The starting design was a 63-residue, two-helix minibinder set against uridine kinase. Every structure and binding outcome described here was computed, not measured.

Target sequence: MSTNELINVMKKHKENRFILGIDGLSRSGKTTFVANLKENMKQEGIPFHIFHIDDHIVERNKRYHTGYEEWYEYYYLQWDIEWLRQKFFQKLQHETKLKLPFFHEETDICEMEKVQIPIVGVIVIEGVFLQRKEWRDFFHYMVYLDCPREIRFLRESEETQKNLSKFENRYWKAEDYYLETELPRDRADLVIE

Starting binder: SEEEIERLRRLIASILPRFIQEVQRNGPNSPRAQEYAAGLVRLIIRLAEAMEEYRRQRGRQQQ

In silico complex, binder last:
Amino acid sequence: MSTNELINVMKKHKENRFILGIDGLSRSGKTTFVANLKENMKQEGIPFHIFHIDDHIVERNKRYHTGYEEWYEYYYLQWDIEWLRQKFFQKLQHETKLKLPFFHEETDICEMEKVQIPIVGVIVIEGVFLQRKEWRDFFHYMVYLDCPREIRFLRESEETQKNLSKFENRYWKAEDYYLETELPRDRADLVIE
Amino acid sequence: SEEEIERLRRLIASILPRFIQEVQRNGPNSPRAQEYAAGLVRLIIRLAEAMEEYRRQRGRQQQ
């Protein structure tokens, strides 16, 4: 039901490039939401491309054991925020060919890859912290998936749950910082609960 | 270990009120209430196992 409003917005703007953000904290249901959105766009004949911001994180030595606190590493150092602003978000407005670094977890290597995107249609960007001040103005429409922290934690594997100090010092502090400074629920065009 | 027991106790204590809130707001059969319930059951079982293992280890140390 809530996606019907979003589908109508996408149809209204499909003759132009429409940049759609799907913002939500880790384990908030973004993957399922985007998979459903993808099927809806196919059914409506809407050209699209989907970016996952987690594909564009930096190598581990730039975001772990840096001398900064862990929450700062996750919020500010996980991505090259200014590079992505200039070479992704700005270019996304008009370019049809992009060169982006893709992070490969298995090798801990970023490799530059060429990406073709449609001239018109919906460009979906899915990820965490999308409404940071450096990026938020590039989106035409923002969806925020609002899922309680406790539910999101219960979705983690049992092995991952054992490292509670990493959640307390890295993930949850960064999430609190985001929620307090950027107010993503209040600023989003559509909130999904 | 004592650390694992304390971790599980804190986690259950933080999650249980959220489950109760969800049930009060949307009923016990809401998908979110069911997700809380399943998660809490898993945590309670792990806590019981951790407490039993700790009890056995203390028994061996006192022999």

The binder lay across a mostly helical patch. From helix 1, R7 hydrogen-bonded to the backbone of target Q161, L11 touched target F153, I15 met target E150 and L154, and R18 formed a salt bridge with target E150. From helix 2, R32 rested on target P148, E35 and Y36 shared target I151, and E35 paired with target R155. Binder R42 and L43 contacted target L154, while R46 reached target E158 and Q161.

## Candidate 1: R46M

All told, the R46M variant was predicted to bind more weakly. In helix 2, arginine had lain against target E158 and hydrogen-bonded to Q161. Methionine lacks its charge and donor groups, a plausible cause, although the variant could not be placed reliably. The starting design remained the parent.

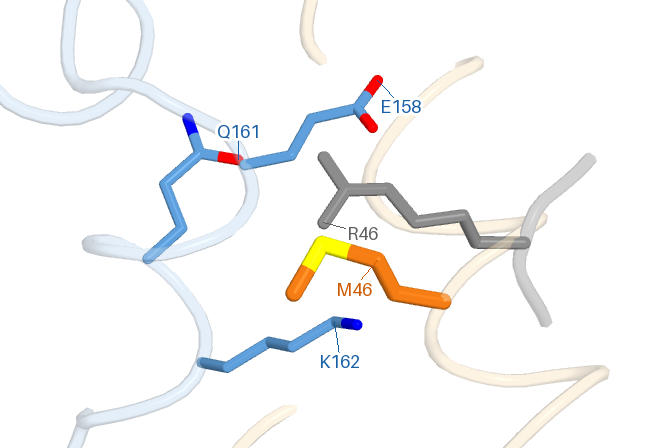
R46M near target E158, Q161 and K162, with the old side chain gray, the new one orange and target residues blue. These views use one predicted model apiece and draw its polar contacts as dashes; the discussion ignores those that don't recur across predictions.

## Candidate 2: R32Y

When R32Y went into the binder, predicted affinity rose. Arginine had touched only target P148, whereas tyrosine also reached C147, I151 and E193. Its broad ring probably covered this loop and the adjoining helix better than a slender, flexible chain. This became the parent.

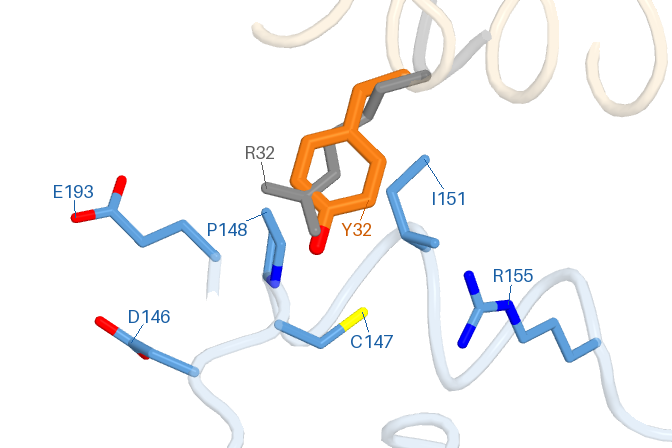
R32Y beside target C147, P148, I151 and E193.

## Candidate 3: E35K

E35K was strongly unfavorable for modelled binding. Glutamate had contacted target I151 and paired with R155, so lysine probably turned attraction into repulsion. No dependable pose emerged to confirm this, and the mutation was dropped.

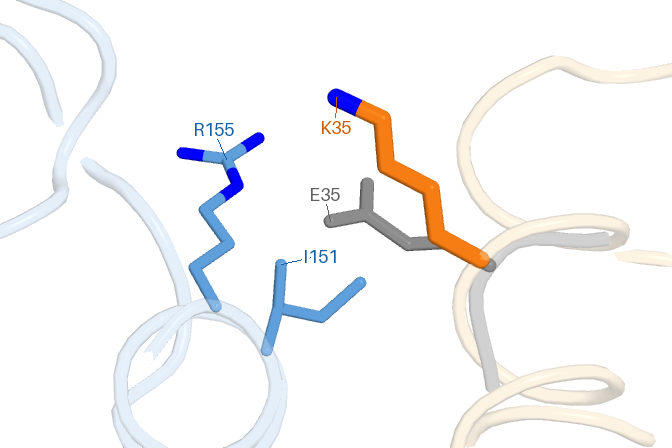
E35K near target I151 and R155.

## Candidate 4: E4K

Overall, the E4K variant was computed to bind more weakly. This position early in helix 1 merely grazed the target, at K162 before and E158 afterward. Binder R7 also lost its hydrogen bond to target Q161, which may have mattered more. The parent was kept.

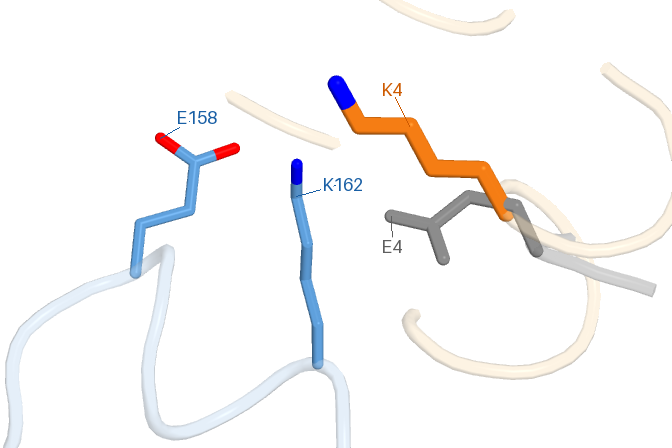
E4K with target E158 and K162.

## Candidate 5: V23I+Q24E+A38E+R42K

With V23I+Q24E+A38E+R42K in the binder, predicted affinity roughly held. Positions 23, 24 and 38 had no lasting target contact in either form. K42 gave up arginine's hydrogen bond to the backbone of target L154, suggesting that the bond was dispensable or its loss offset. None was carried forward.

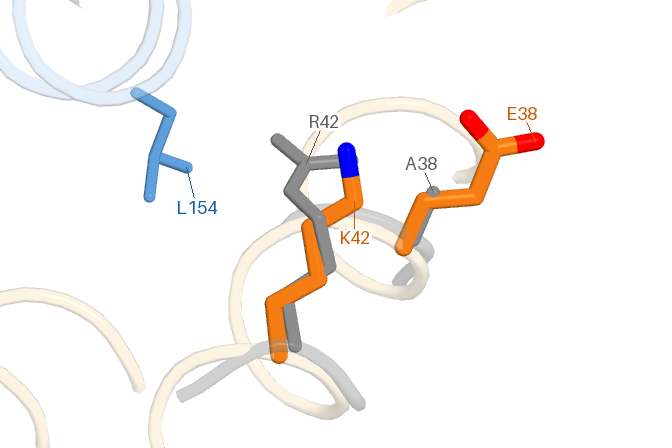
R42K and A38E with target L154.

## Candidate 6: R7D+R10Y+E35F+Y36T

R7D+R10Y+E35F+Y36T was highly unfavorable for predicted binding. It removed the side chains bonding to target Q161 and R155, the Y36 ring on target I151, and an arginine that had brushed target L164. With four mutations and no trustworthy pose, the cause could not be assigned. The parent stood.

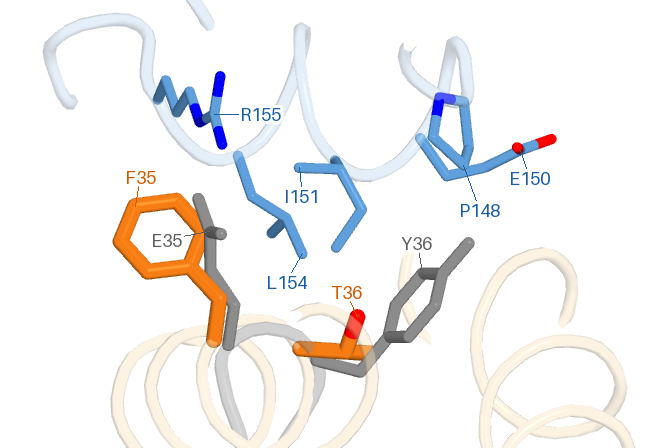
E35F and Y36T laid onto the parent's pose, near target P148, I151 and R155.

## Candidate 7: Y32N

On balance, the Y32N variant was expected to bind more weakly. Tyrosine's packing across target C147, P148, I151 and E193 shrank to glancing contact with I151 and R155. Binder E35 lost its salt bridge, while R7 shifted from target Q161 and K162 to S165 and E168. A small amide apparently could not replace the ring, so Y32 stayed.

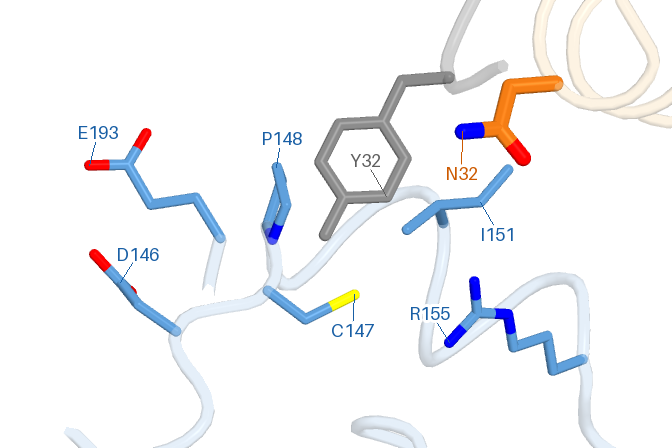
Y32N beside target C147, P148, I151, R155 and E193.

## Candidate 8: E3R+I15V

When E3R+I15V was introduced, computed affinity fell. Position 3 never settled against the target. In helix 1, I15 had spanned target E150 and L154, but the shorter valine reached only L154. Lost packing was the likelier cause, though the charge reversal could have contributed. Neither was kept.

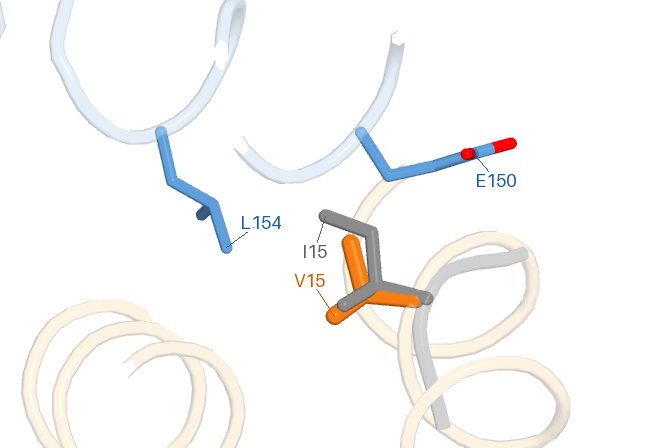
I15V with target E150 and L154.

## Candidate 9: E4D+R7F+E35I+Q61S

E4D+R7F+E35I+Q61S was favorable for modelled binding. F7 exchanged arginine's contacts with target Q161 and K162 for packing against L164, E168 and W172. I35 gave up the salt bridge to target R155 but kept I151 and added L154. Binder D4 and L8 settled on target L164, while S61 stayed uninvolved.

Binder S14 and R46 also gained hydrogen bonds, to target E150 and the Q161 backbone respectively, though Y32 left target C147. Better burial of nonpolar surface plausibly drove the gain, but no mutation was tested alone. All four entered the parent.

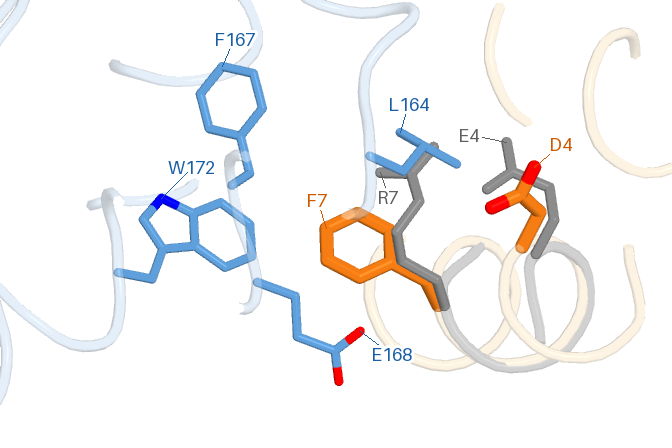
R7F and E4D near target L164, F167, E168 and W172, with the old binder laid onto the new pose.

## Candidate 10: L8I+I15N+Y32E+R42Y

All told, the L8I+I15N+Y32E+R42Y variant was predicted to bind far more weakly. The binder changed pose, with Y42 against target I46, P47 and V120. Positions 8, 15 and 32 all left their former partners, including target L164, L154 and I151. Polar residues at 15 and 32 may have suited that nonpolar surface poorly. The set was discarded.

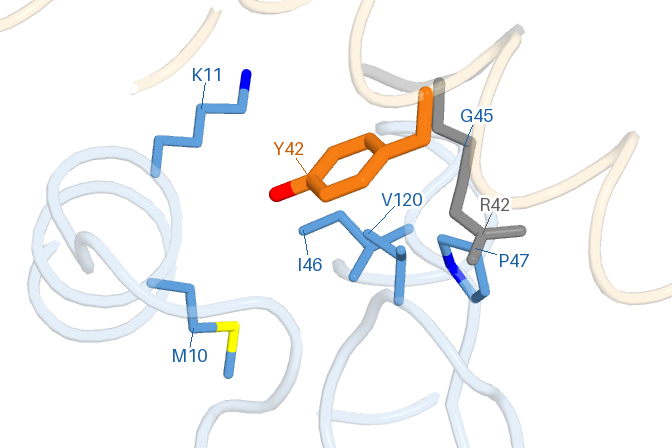
R42Y near target I46, P47 and V120, with the old binder laid onto the new pose.

## Candidate 11: R55A

With R55A in place, predicted affinity was essentially unchanged. Neither side chain engaged the target steadily from this position late in helix 2, consistent with the flat result. The parent retained R55.

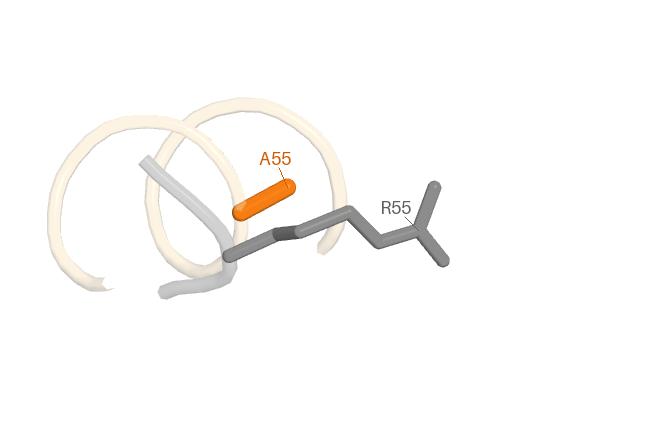
R55A, with no target residue near enough to draw.

## Candidate 12: F7S+L8I+R10M+Y32S

F7S+L8I+R10M+Y32S was unfavorable for computed binding. S7 hydrogen-bonded to target E168 but lost the ring's packing on L164 and W172, and M10 lost arginine's salt bridge to target E168. I8 and S32 only skimmed target L164 and I151, respectively. New contacts from binder R18, Y36 and R46 apparently fell short of compensating, and the parent stayed.

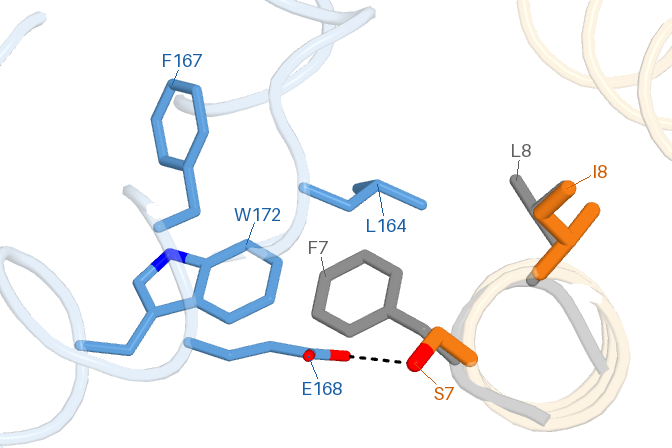
F7S and L8I beside target L164, F167, E168 and W172.

## Candidate 13: I15V+R18L

Overall, the I15V+R18L variant was modelled as binding more weakly. V15 kept target E150 but lost L154, again covering just one of isoleucine's partners. L18 still touched target E150 but had no charge to pair with it. Either loss could explain the decline, and neither mutation was adopted.

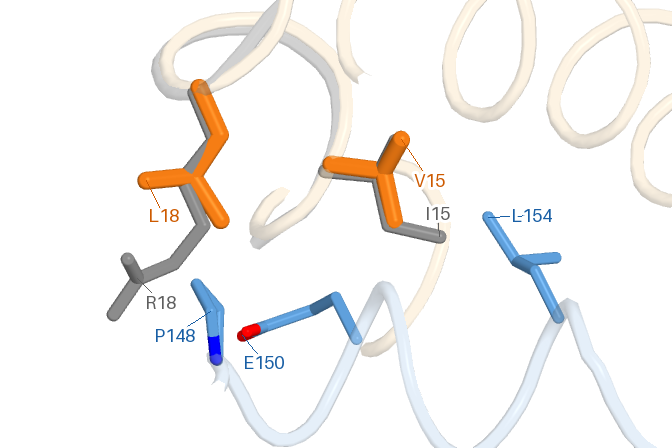
I15V and R18L near target P148, E150 and L154.

## Candidate 14: V41P+G59A

When V41P+G59A went into the binder, predicted affinity rose. Neither helix 2 position made lasting target contact before or after, so direct contacts did not explain it. Elsewhere, binder F7 added target F153 and F167, and Y32 regained target C147. Proline tends to bend helices and might have adjusted the fit, but its effect was not separated from that of G59A. Both joined the parent.

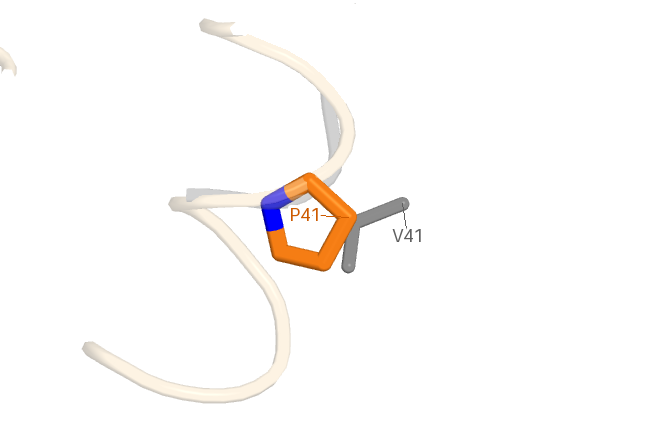
V41P, with no target residue close enough to show.

## Candidate 15: F7M+S14Y+I35L+R46Q

F7M+S14Y+I35L+R46Q was strongly unfavorable for predicted binding. M7 retained target L164 and W172 but lost F153, F167 and E168. Y14 lacked serine's hydrogen bond to target E150, and binder R18 lost its salt bridge there, perhaps crowded out by the ring. Q46 lost the backbone bond to target Q161, whereas L35 kept its partners and added target R155. Several losses probably combined, and the parent was kept.

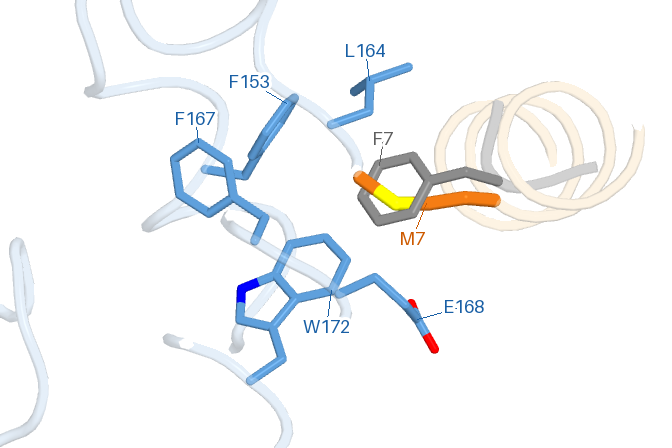
F7M among target F153, L164, F167, E168 and W172.

## The resulting design

Candidate 14 was the best overall, with a confidently modelled interface and far better predicted binding than the start. It carried E4D+R7F+R32Y+E35I+V41P+G59A+Q61S.

Final binder: SEEDIEFLRRLIASILPRFIQEVQRNGPNSPYAQIYAAGLPRLIIRLAEAMEEYRRQRARSQQ

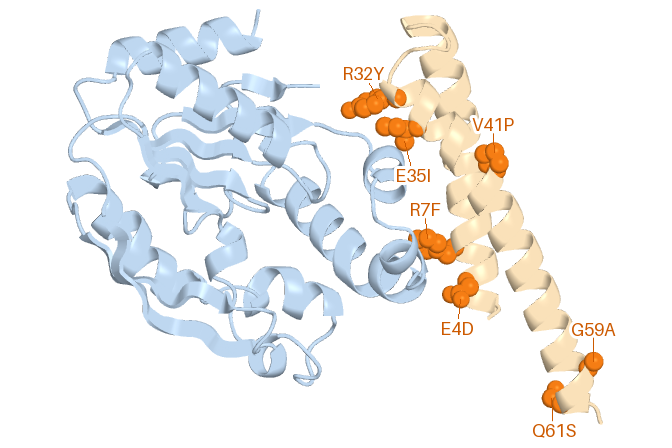
The final complex, with the target pale blue, the binder pale orange and side chains that differ from the start as orange spheres.

## What the predictions favored

The predictions favored an aromatic residue at each end of the site: binder Y32 on target C147, P148 and I151, and binder F7 among target F153, L164, F167 and W172. Single mutations supported Y32, while the case for F7 rested on combinations. Between them, nonpolar binder residues L8, L11, I15, I35 and L43, together with Y36, covered target I151, F153, L154 and L164.

Around that core, the favored design met the target's acidic residues with positive charges or hydrogen-bond donors: binder S14 and R18 at target E150, R10 at target E168, and R42 at target E158. Arginine was also preferred at binder position 46, beside target Q161.

The predictions argued against lysine at binder positions 4 and 35, methionine at 46 and asparagine at 32. Less directly, they discouraged removing the ring at 7, shortening I15 or disturbing the polar contacts with target E150.